User: The target is an AMIN domain-containing protein.

Target sequence: MKYLKTVISLLIAGSAFAEDPKITCEPHELRGLPGEPLQVRVTVETDRVAPIQLRIPAVSNLVLHTVEKIPVRRTEKGHYVQQRIIIWQGIESGQTSITNLSVVFQTLEKPDPKTPTPAKEKGALTLPVPGIEITIDGVKPAEPPKTAEEEK

Starting minibinder: MEEFKSDEELQEEFEEALEEYKRIKAILIRLAESGKDKKEYKRLYKEKQRILKRLREISKELIKRGFKAR

Backbone model:
């Protein structure tokens, strides 16, 4: 179906990227115990070096523990790959969807005394990260043995 | 020293830590809404962080022993 192709319009003003950035997330689904660290890897591939920030939304059932940066590396095609590892800790049992996670790309301009922040609002590009589903399940204790009275 | 505790002891500590976390979080929310008693807020925030660390430690040991999410 050609109509299922969502046009994610990458309105890149100022031509920072010749090709659209590729943003992926692994895994898309996680499951764990309350308190267990849960890890997601966000991968950003660009055709030139660009500093990034993750925008990680506050989620009521999740505590953000750590965000680790994996240094940029160059691919054989001359692209650049950056990764971030996000570690959460879920507390209450339940299912949570993370849909507002995004990557902010900074301007590539060199700092300058005359224009230390050229086009502040126009220099930033924000792109979504694919959604993540997290399920927190409690460990059920062993059920106590039923007494003979109950079976009568 | 979790390695010396029974499975039942660890599970009991886990559940107690979860309940204490929830209680402290509720108190912190109320203190934040009132804007009063910053010293108590700071103390309880540190306690919350200590409990979160404890929950990570217990869950790691339970997983090592073969417990899993349902």
């Amino acid at each position: 179906m050609k109509y299922l192709k969502t046009v994610i319009s990458l309105l890149i003003a100022g031509s920072a990227f010749a090709e659209d950035p590729k943003i992926t997330c692994e895994p898309h689904e996680l499951r764990g115990l309350p308190g267990e660290p849960l890890q997601v890897r966000v991968t950003v591939e660009t055709d030139r070096v660009a500093p990034i920030q993750l925008r990680i939304p506050a989620v009521s059932n999740l505590v953000l523990h750590t965000v680790e940066k994996i240094p940029v590396r160059r691919t054989e095609k001359g692209h650049y790959v950056q990764q971030r590892i996000i570690i959460w800790q879920g507390i209450e049992s339940g299912q949570t969807s993370i849909t507002n996670l995004s990557v902010v790309f900074q301007t590539l301009e060199k700092p300058d005394p005359k224009t230390p922040t050229p086009a502040k609002e126009k220099g930033a590009l924000t792109l979504p990260v694919p959604g993540i589903e997290i399920t927190i399940d409690g460990v059920k204790p062993a059920e106590p043995p039923k007494t003979a009275e109950e079976e009568k | 020293m979790e390695e010396f505790k029974s499975d039942e002891e660890l599970q009991e500590e886990f559940e107690e830590a979860l309940e204490e976390y929830k209680r402290i979080k509720a108190i912190l929310i109320r203190l934040a809404e009132s804007g009063k008693d910053k010293k108590e807020y700071k103390r309880l925030y540190k306690e919350k962080q200590r409990i979160l660390k404890r929950l990570r430690e217990i869950s790691k040991e339970l997983i090592k022993r073969g417990f899993k999410a349902r």

All structures and effects on binding here are computed predictions, not measurements.

The first design is R56W. In the binder's second helix, R56 lies against target P37, H65 and Q89, and hydrogen-bonds to Q89. What happens?

Model: The modelled interface improves, and this design becomes the template, the best so far and the base for further swaps. W56 loses the hydrogen bond but keeps those neighbours and adds target I87, while binder R70 leaves target K140. A broad ring probably covers this patch better than a flexible, charged chain.

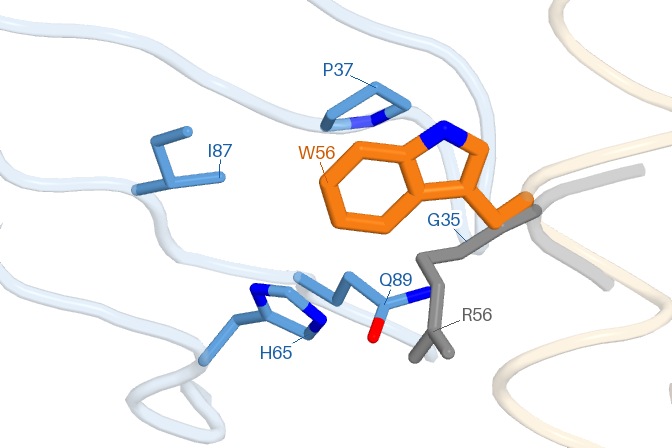
R56W, with the old side chain gray, the new one orange, and target G35, P37, H65, I87 and Q89 blue. Throughout, dashed lines are the polar contacts of just the one model drawn; only those that persist from model to model count as bonds in the text.

User: What about Y21M+F67Q? Y21, in the first helix, touches target I91, and F67, in the tail loop, touches target V139.

Model: The modelled interface deteriorates, so the template stays. The binder cannot be placed reliably. Both swaps take an aromatic ring away from a hydrophobic partner, and either could be responsible.

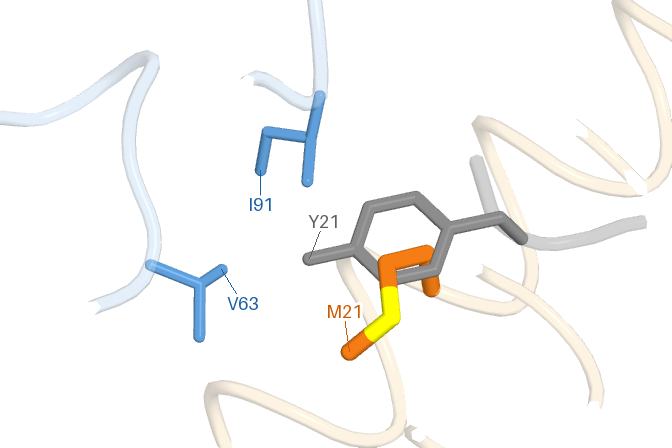
Y21M beside target V63 and I91.

User: And L62A? L62, in the second helix, only grazes target L33 and V139.

Model: This design is set aside, as the modelled interface deteriorates and its pose is uncertain. Such faint contacts hardly explain the loss, though leucine may help support the binder's own fold.

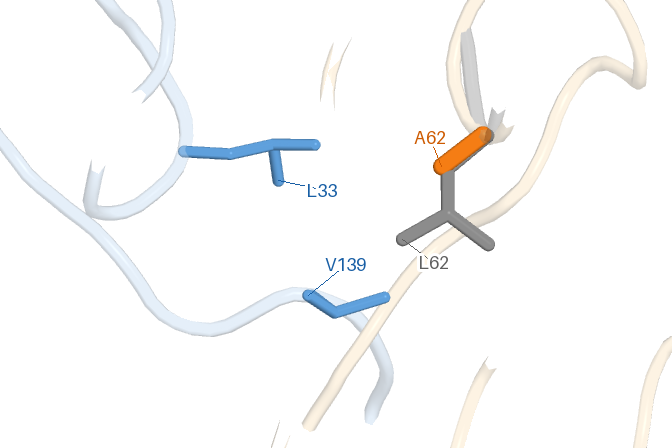
L62A overlaid on the template's pose, with target L33 and V139.

User: L55, on the same helix, brushes target G35 and I91. What does L55G do?

Model: The modelled interface deteriorates sharply, leaving no dependable pose. Glycine removes the side chain and favors a flexible backbone, so it may loosen the helix right beside binder W56.

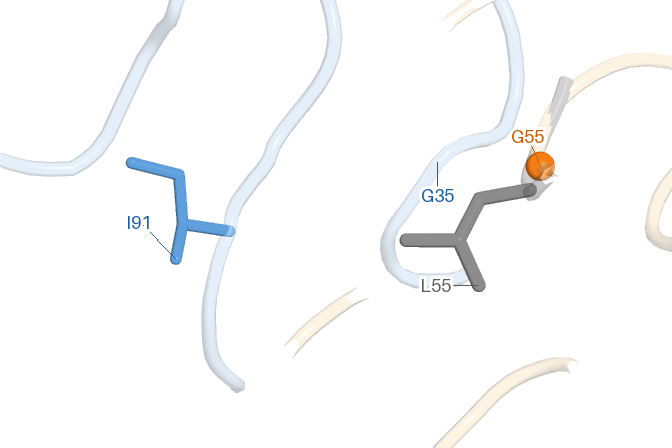
L55G near target G35 and I91.

User: How about S59E? Binder S59 rests against target E36.

Model: There is a large deterioration in the modelled interface, and the new contacts cannot be trusted. Glutamate probably crowds the site and brings a negative charge up against target E36.

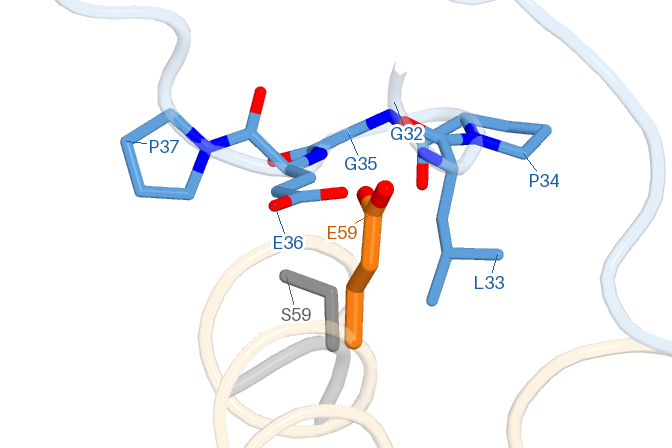
S59E overlaid on the template's pose, with target G32, L33, P34, G35, E36 and P37.

User: Take W56K+R70K. W56 covers target P37, H65, I87 and Q89. The binder's terminal R70 touches target D137 and shares a backbone hydrogen bond with target G138.

Model: The modelled interface deteriorates severely, with no clear placement for the binder. Losing the ring at 56 is a plausible cause, since R70K keeps its charge, but this design does not separate the two.

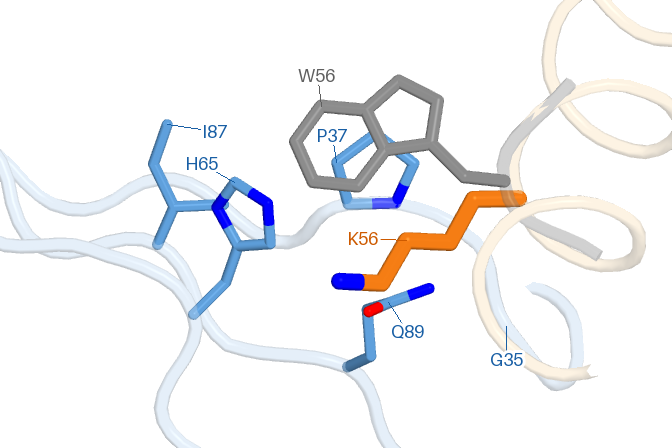
W56K overlaid on the template's pose, with target P37, H65, I87 and Q89.

User: What follows from F14Y+I63K? F14, in the first helix, meets target P34 and V139, and I63, in the second, meets target L33 and E36.

Model: The modelled interface improves greatly, and both swaps join R56W in the template. Y14 stays against target P34 and hydrogen-bonds to its backbone. K63 keeps both neighbours and forms a salt bridge with target E36, while binder S59 gains target L33. Each swap seems to add a polar bond while retaining nonpolar contact, though neither can be credited alone.

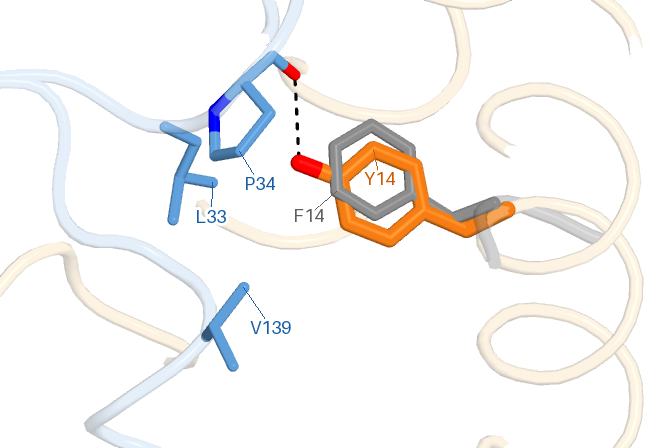
F14Y with target L33, P34 and V139.

User: And K63R+K68F? K63 touches target L33 and pairs with E36, while K68, in the tail, just reaches target L33 and P141.

Model: Here the modelled interface deteriorates. R63 keeps the salt bridge but leaves target L33, and F68 settles against target L33 and P141. Binder S59 also loses target L33, and binder A69 loses target R31 and G32. The new ring may gain its place at its neighbours' expense, or arginine may fit less well.

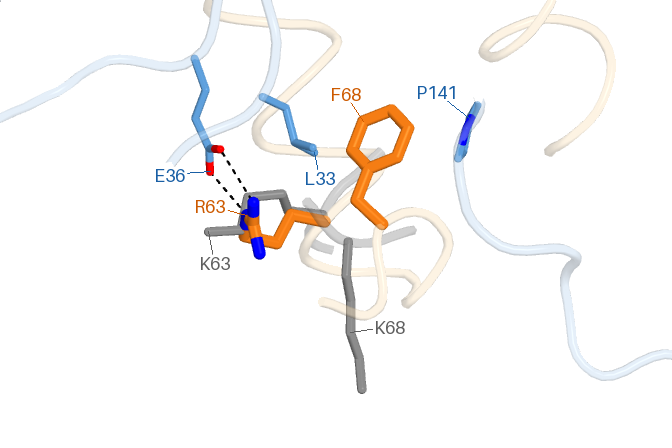
K63R+K68F with target L33, E36 and P141.

User: Consider E15S+S59T+A69P+R70A. E15 has no stable target partner, S59 touches target L33 and E36, A69 touches target R31 and G32, and R70 touches target D137.

Model: The modelled interface improves, and the template takes all four swaps. T59 adds target G35, P69 adds target L33 and D137, and A70 makes a backbone hydrogen bond with target G138. S15 remains unengaged. Binder K22 gains target I91 and binder L55 gains target G35, while binder L52, W56 and K63 lose target I91, Q89 and L33, respectively. Threonine's methyl may fill a small gap and proline may steady the tail, but their shares are unknown.

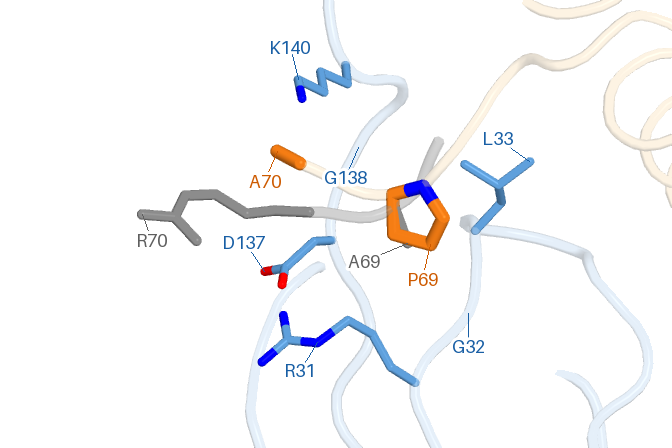
A69P+R70A with target R31, G32, L33, D137, G138 and K140.

User: What of Y14F+L52I+L55S+W56Q? Y14 bonds to target P34 and touches V139. L52 lies against target V63 and Q89, its backbone bonding to Q89. L55 meets target G35, and W56 covers target P37, H65 and I87.

Model: The modelled interface deteriorates steeply, and no reliable pose emerges. Removing the tyrosine hydroxyl along with much of the second helix's nonpolar surface probably weakens several predicted attachment points at once.

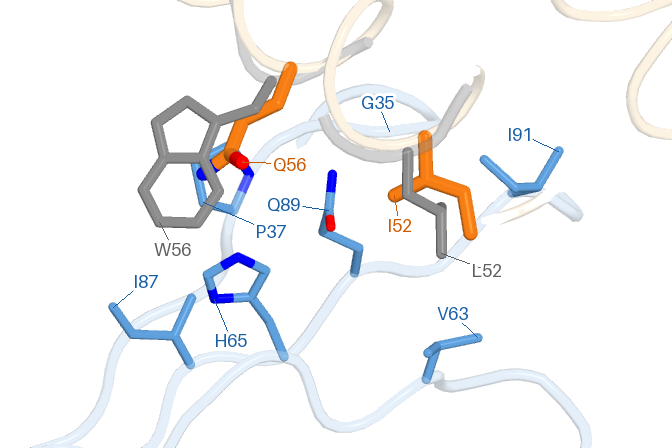
W56Q+L52I overlaid on the template's pose, with target P37, V63, H65, I87 and Q89.

User: And L52I+W56M+L62F+F67Y? L52 and W56 start with those same contacts, L62 skims target L33, and F67 rests on target V139.

Model: The result is a deterioration of the modelled interface. I52 keeps target V63 and the backbone bond but no longer nestles against Q89, and M56 misses target I87. F62 reaches target P141, while Y67 moves to target P141 through P144. Other contacts shift too: binder K25 gains a salt bridge with target E92, and binder L18 and K22 lose target I91. The added contacts apparently fail to replace those lost.

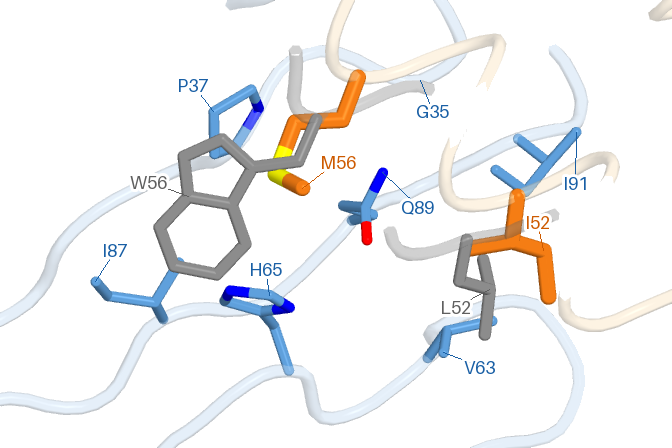
W56M+L52I with target P37, V63, H65, I87, Q89 and I91.

User: E16, in the binder's first helix, has no lasting contact with the target. What does E16K do?

Model: The modelled interface is essentially unchanged, and the template keeps E16. K16 finds no steady partner either, which probably explains why reversing the charge matters so little.

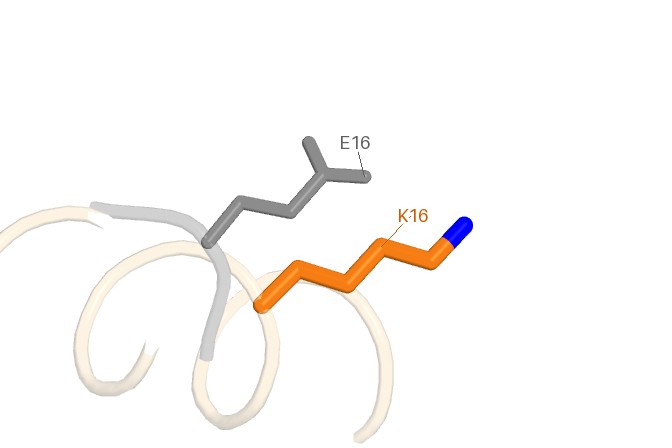
E16K, with no target residue near enough to draw.

User: How does Y14F+T59N+K63Q+F67Y fare? Y14 bonds to target P34, T59 touches target L33, G35 and E36, and K63 pairs with target E36. Both Y14 and F67 touch target V139.

Model: The modelled interface deteriorates markedly, and the binder adopts a different pose. F14 now meets target H65, I87 and Q89, while N59 touches target H65 and hydrogen-bonds to Q89. Q63 meets target V63 and bonds to the backbone of L64, and Y67 only grazes target H65 and T66. Losing the hydroxyl and salt bridge may remove what holds the original orientation.

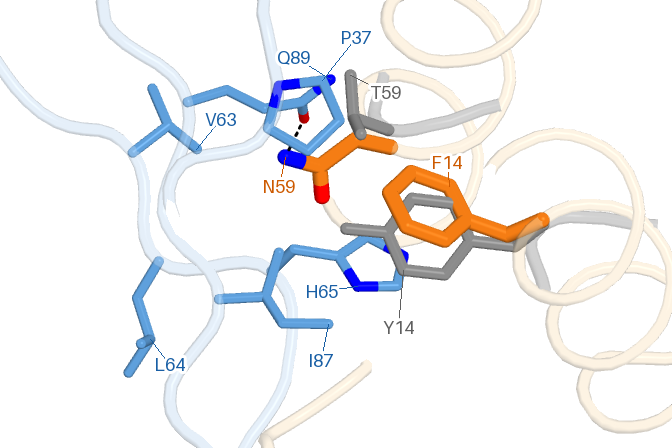
T59N+Y14F, with the old binder overlaid on the new pose, beside target V63, L64, H65, I87 and Q89.

User: What about L18I? Binder L18 sits against target P34 and I91.

Model: The modelled interface holds about level, so L18 stays. I18 touches the same residues, suggesting that either hydrophobic shape fits here.

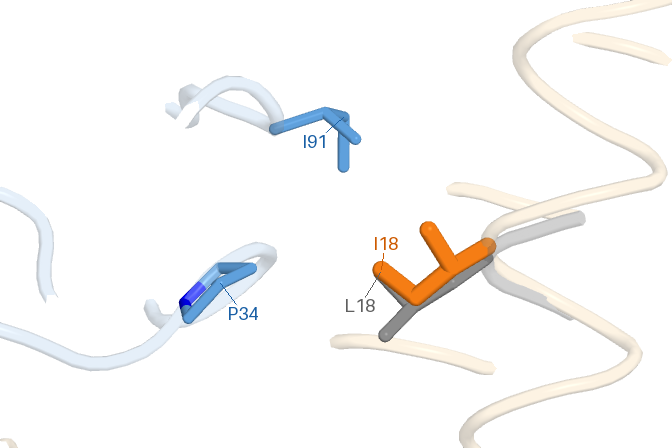
L18I with target P34 and I91.

User: And L18Q+K63H+P69R+A70E? L18 has those same partners, K63 pairs with target E36, P69 meets target R31, G32, L33 and D137, and A70 bonds to target G138.

Model: The modelled interface deteriorates heavily, with the binder's position unresolved. Possible causes include a polar group at a nonpolar site, a mostly neutral histidine replacing the salt-bridging lysine, and a looser tail bringing arginine near target R31.

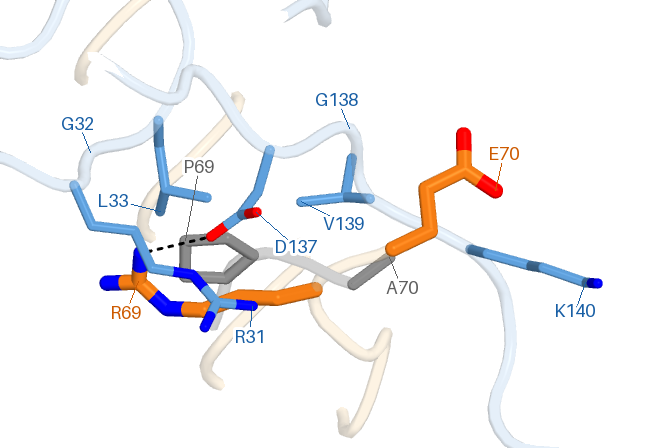
P69R+A70E with target R31, G32, L33 and D137 through K140.

User: Take Y14E+L52V+T59E+F67W. Y14 engages target P34 and V139, L52 meets target V63 and Q89, T59 meets target L33, G35 and E36, and F67 touches target V139.

Model: A large deterioration of the modelled interface follows, without a trustworthy pose. E59 may be repelled by target E36, as suspected for S59E, though the other three swaps could contribute.

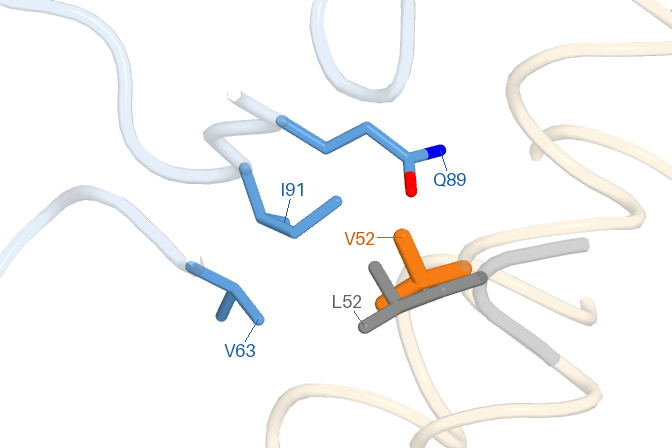
L52V overlaid on the template's pose, with target V63, Q89 and I91.

User: What does L52A+F67M do? Again, L52 lies against target V63 and Q89, and F67 against target V139.

Model: The modelled interface deteriorates strongly, and where the binder sits is unclear. Alanine is probably too short to cover leucine's patch, and methionine lacks phenylalanine's flat face. Either loss could dominate.

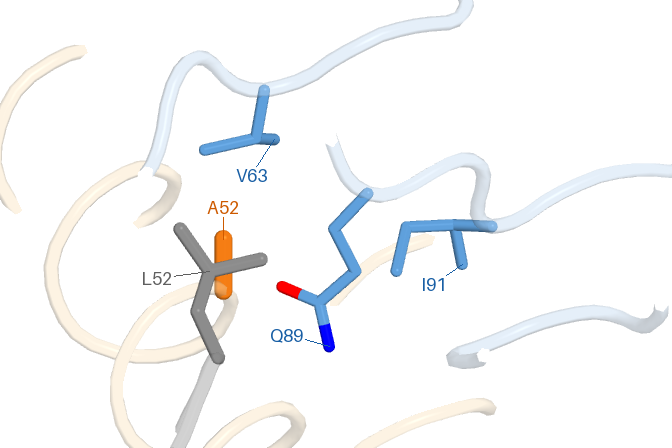
L52A with target V63, Q89 and I91.

User: And W56K by itself? W56 covers target P37, H65 and I87.

Model: The modelled interface deteriorates, so W56 stays. K56 retains only target P37, supporting the idea that this patch favors a broad ring. The drop is smaller than with W56K+R70K, but the templates differ, so the gap cannot be assigned to R70K.

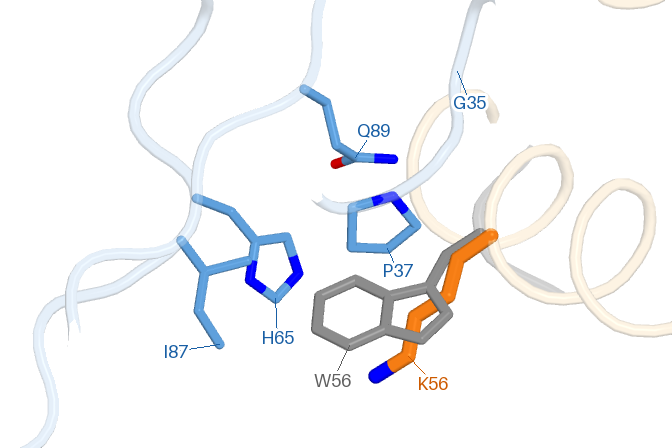
W56K with target G35, P37, H65, I87 and Q89.

User: Which design is best overall, and what does this target want from a binder?

Model: The best carries F14Y+E15S+R56W+S59T+I63K+A69P+R70A. Its modelled interface is confidently predicted and greatly improved over the start.

Its sequence: MEEFKSDEELQEEYSEALEEYKRIKAILIRLAESGKDKKEYKRLYKEKQRILKRLWEITKELKKRGFKPA

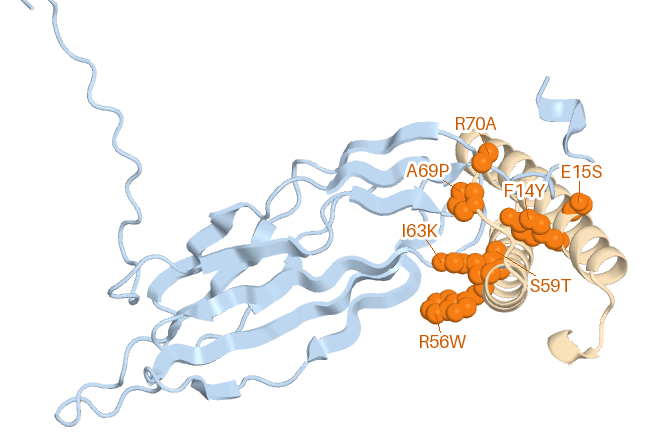
The whole final complex, with the target pale blue, the binder pale orange, and side chains that differ from the start as orange spheres.

On the binder's second helix, the predictions favor tryptophan at 56 over target P37, H65 and I87, the only gain traced to a single swap. Around it they favor leucine at 52 against target V63 and Q89, leucines at 55 and 62, a small neutral residue such as threonine at 59, and lysine at 63 paired with target E36.

On the first helix, they favor tyrosine at 14 bonding to the backbone of target P34, leucine or isoleucine at 18, and Y21 and K22 against target I91. In the tail, they favor phenylalanine at 67 on target V139, proline at 69 against target R31 through L33 and D137, and a backbone bond from 70 to target G138. Many of these preferences rest on grouped swaps, and K22 rests on its contact alone.

The predictions argue against glutamate at 59, glycine at 55, alanine at 62 and lysine at 56. Less directly, they also disfavor shrinking the side chain at 52 or removing the aromatic rings at 14, 21 and 67.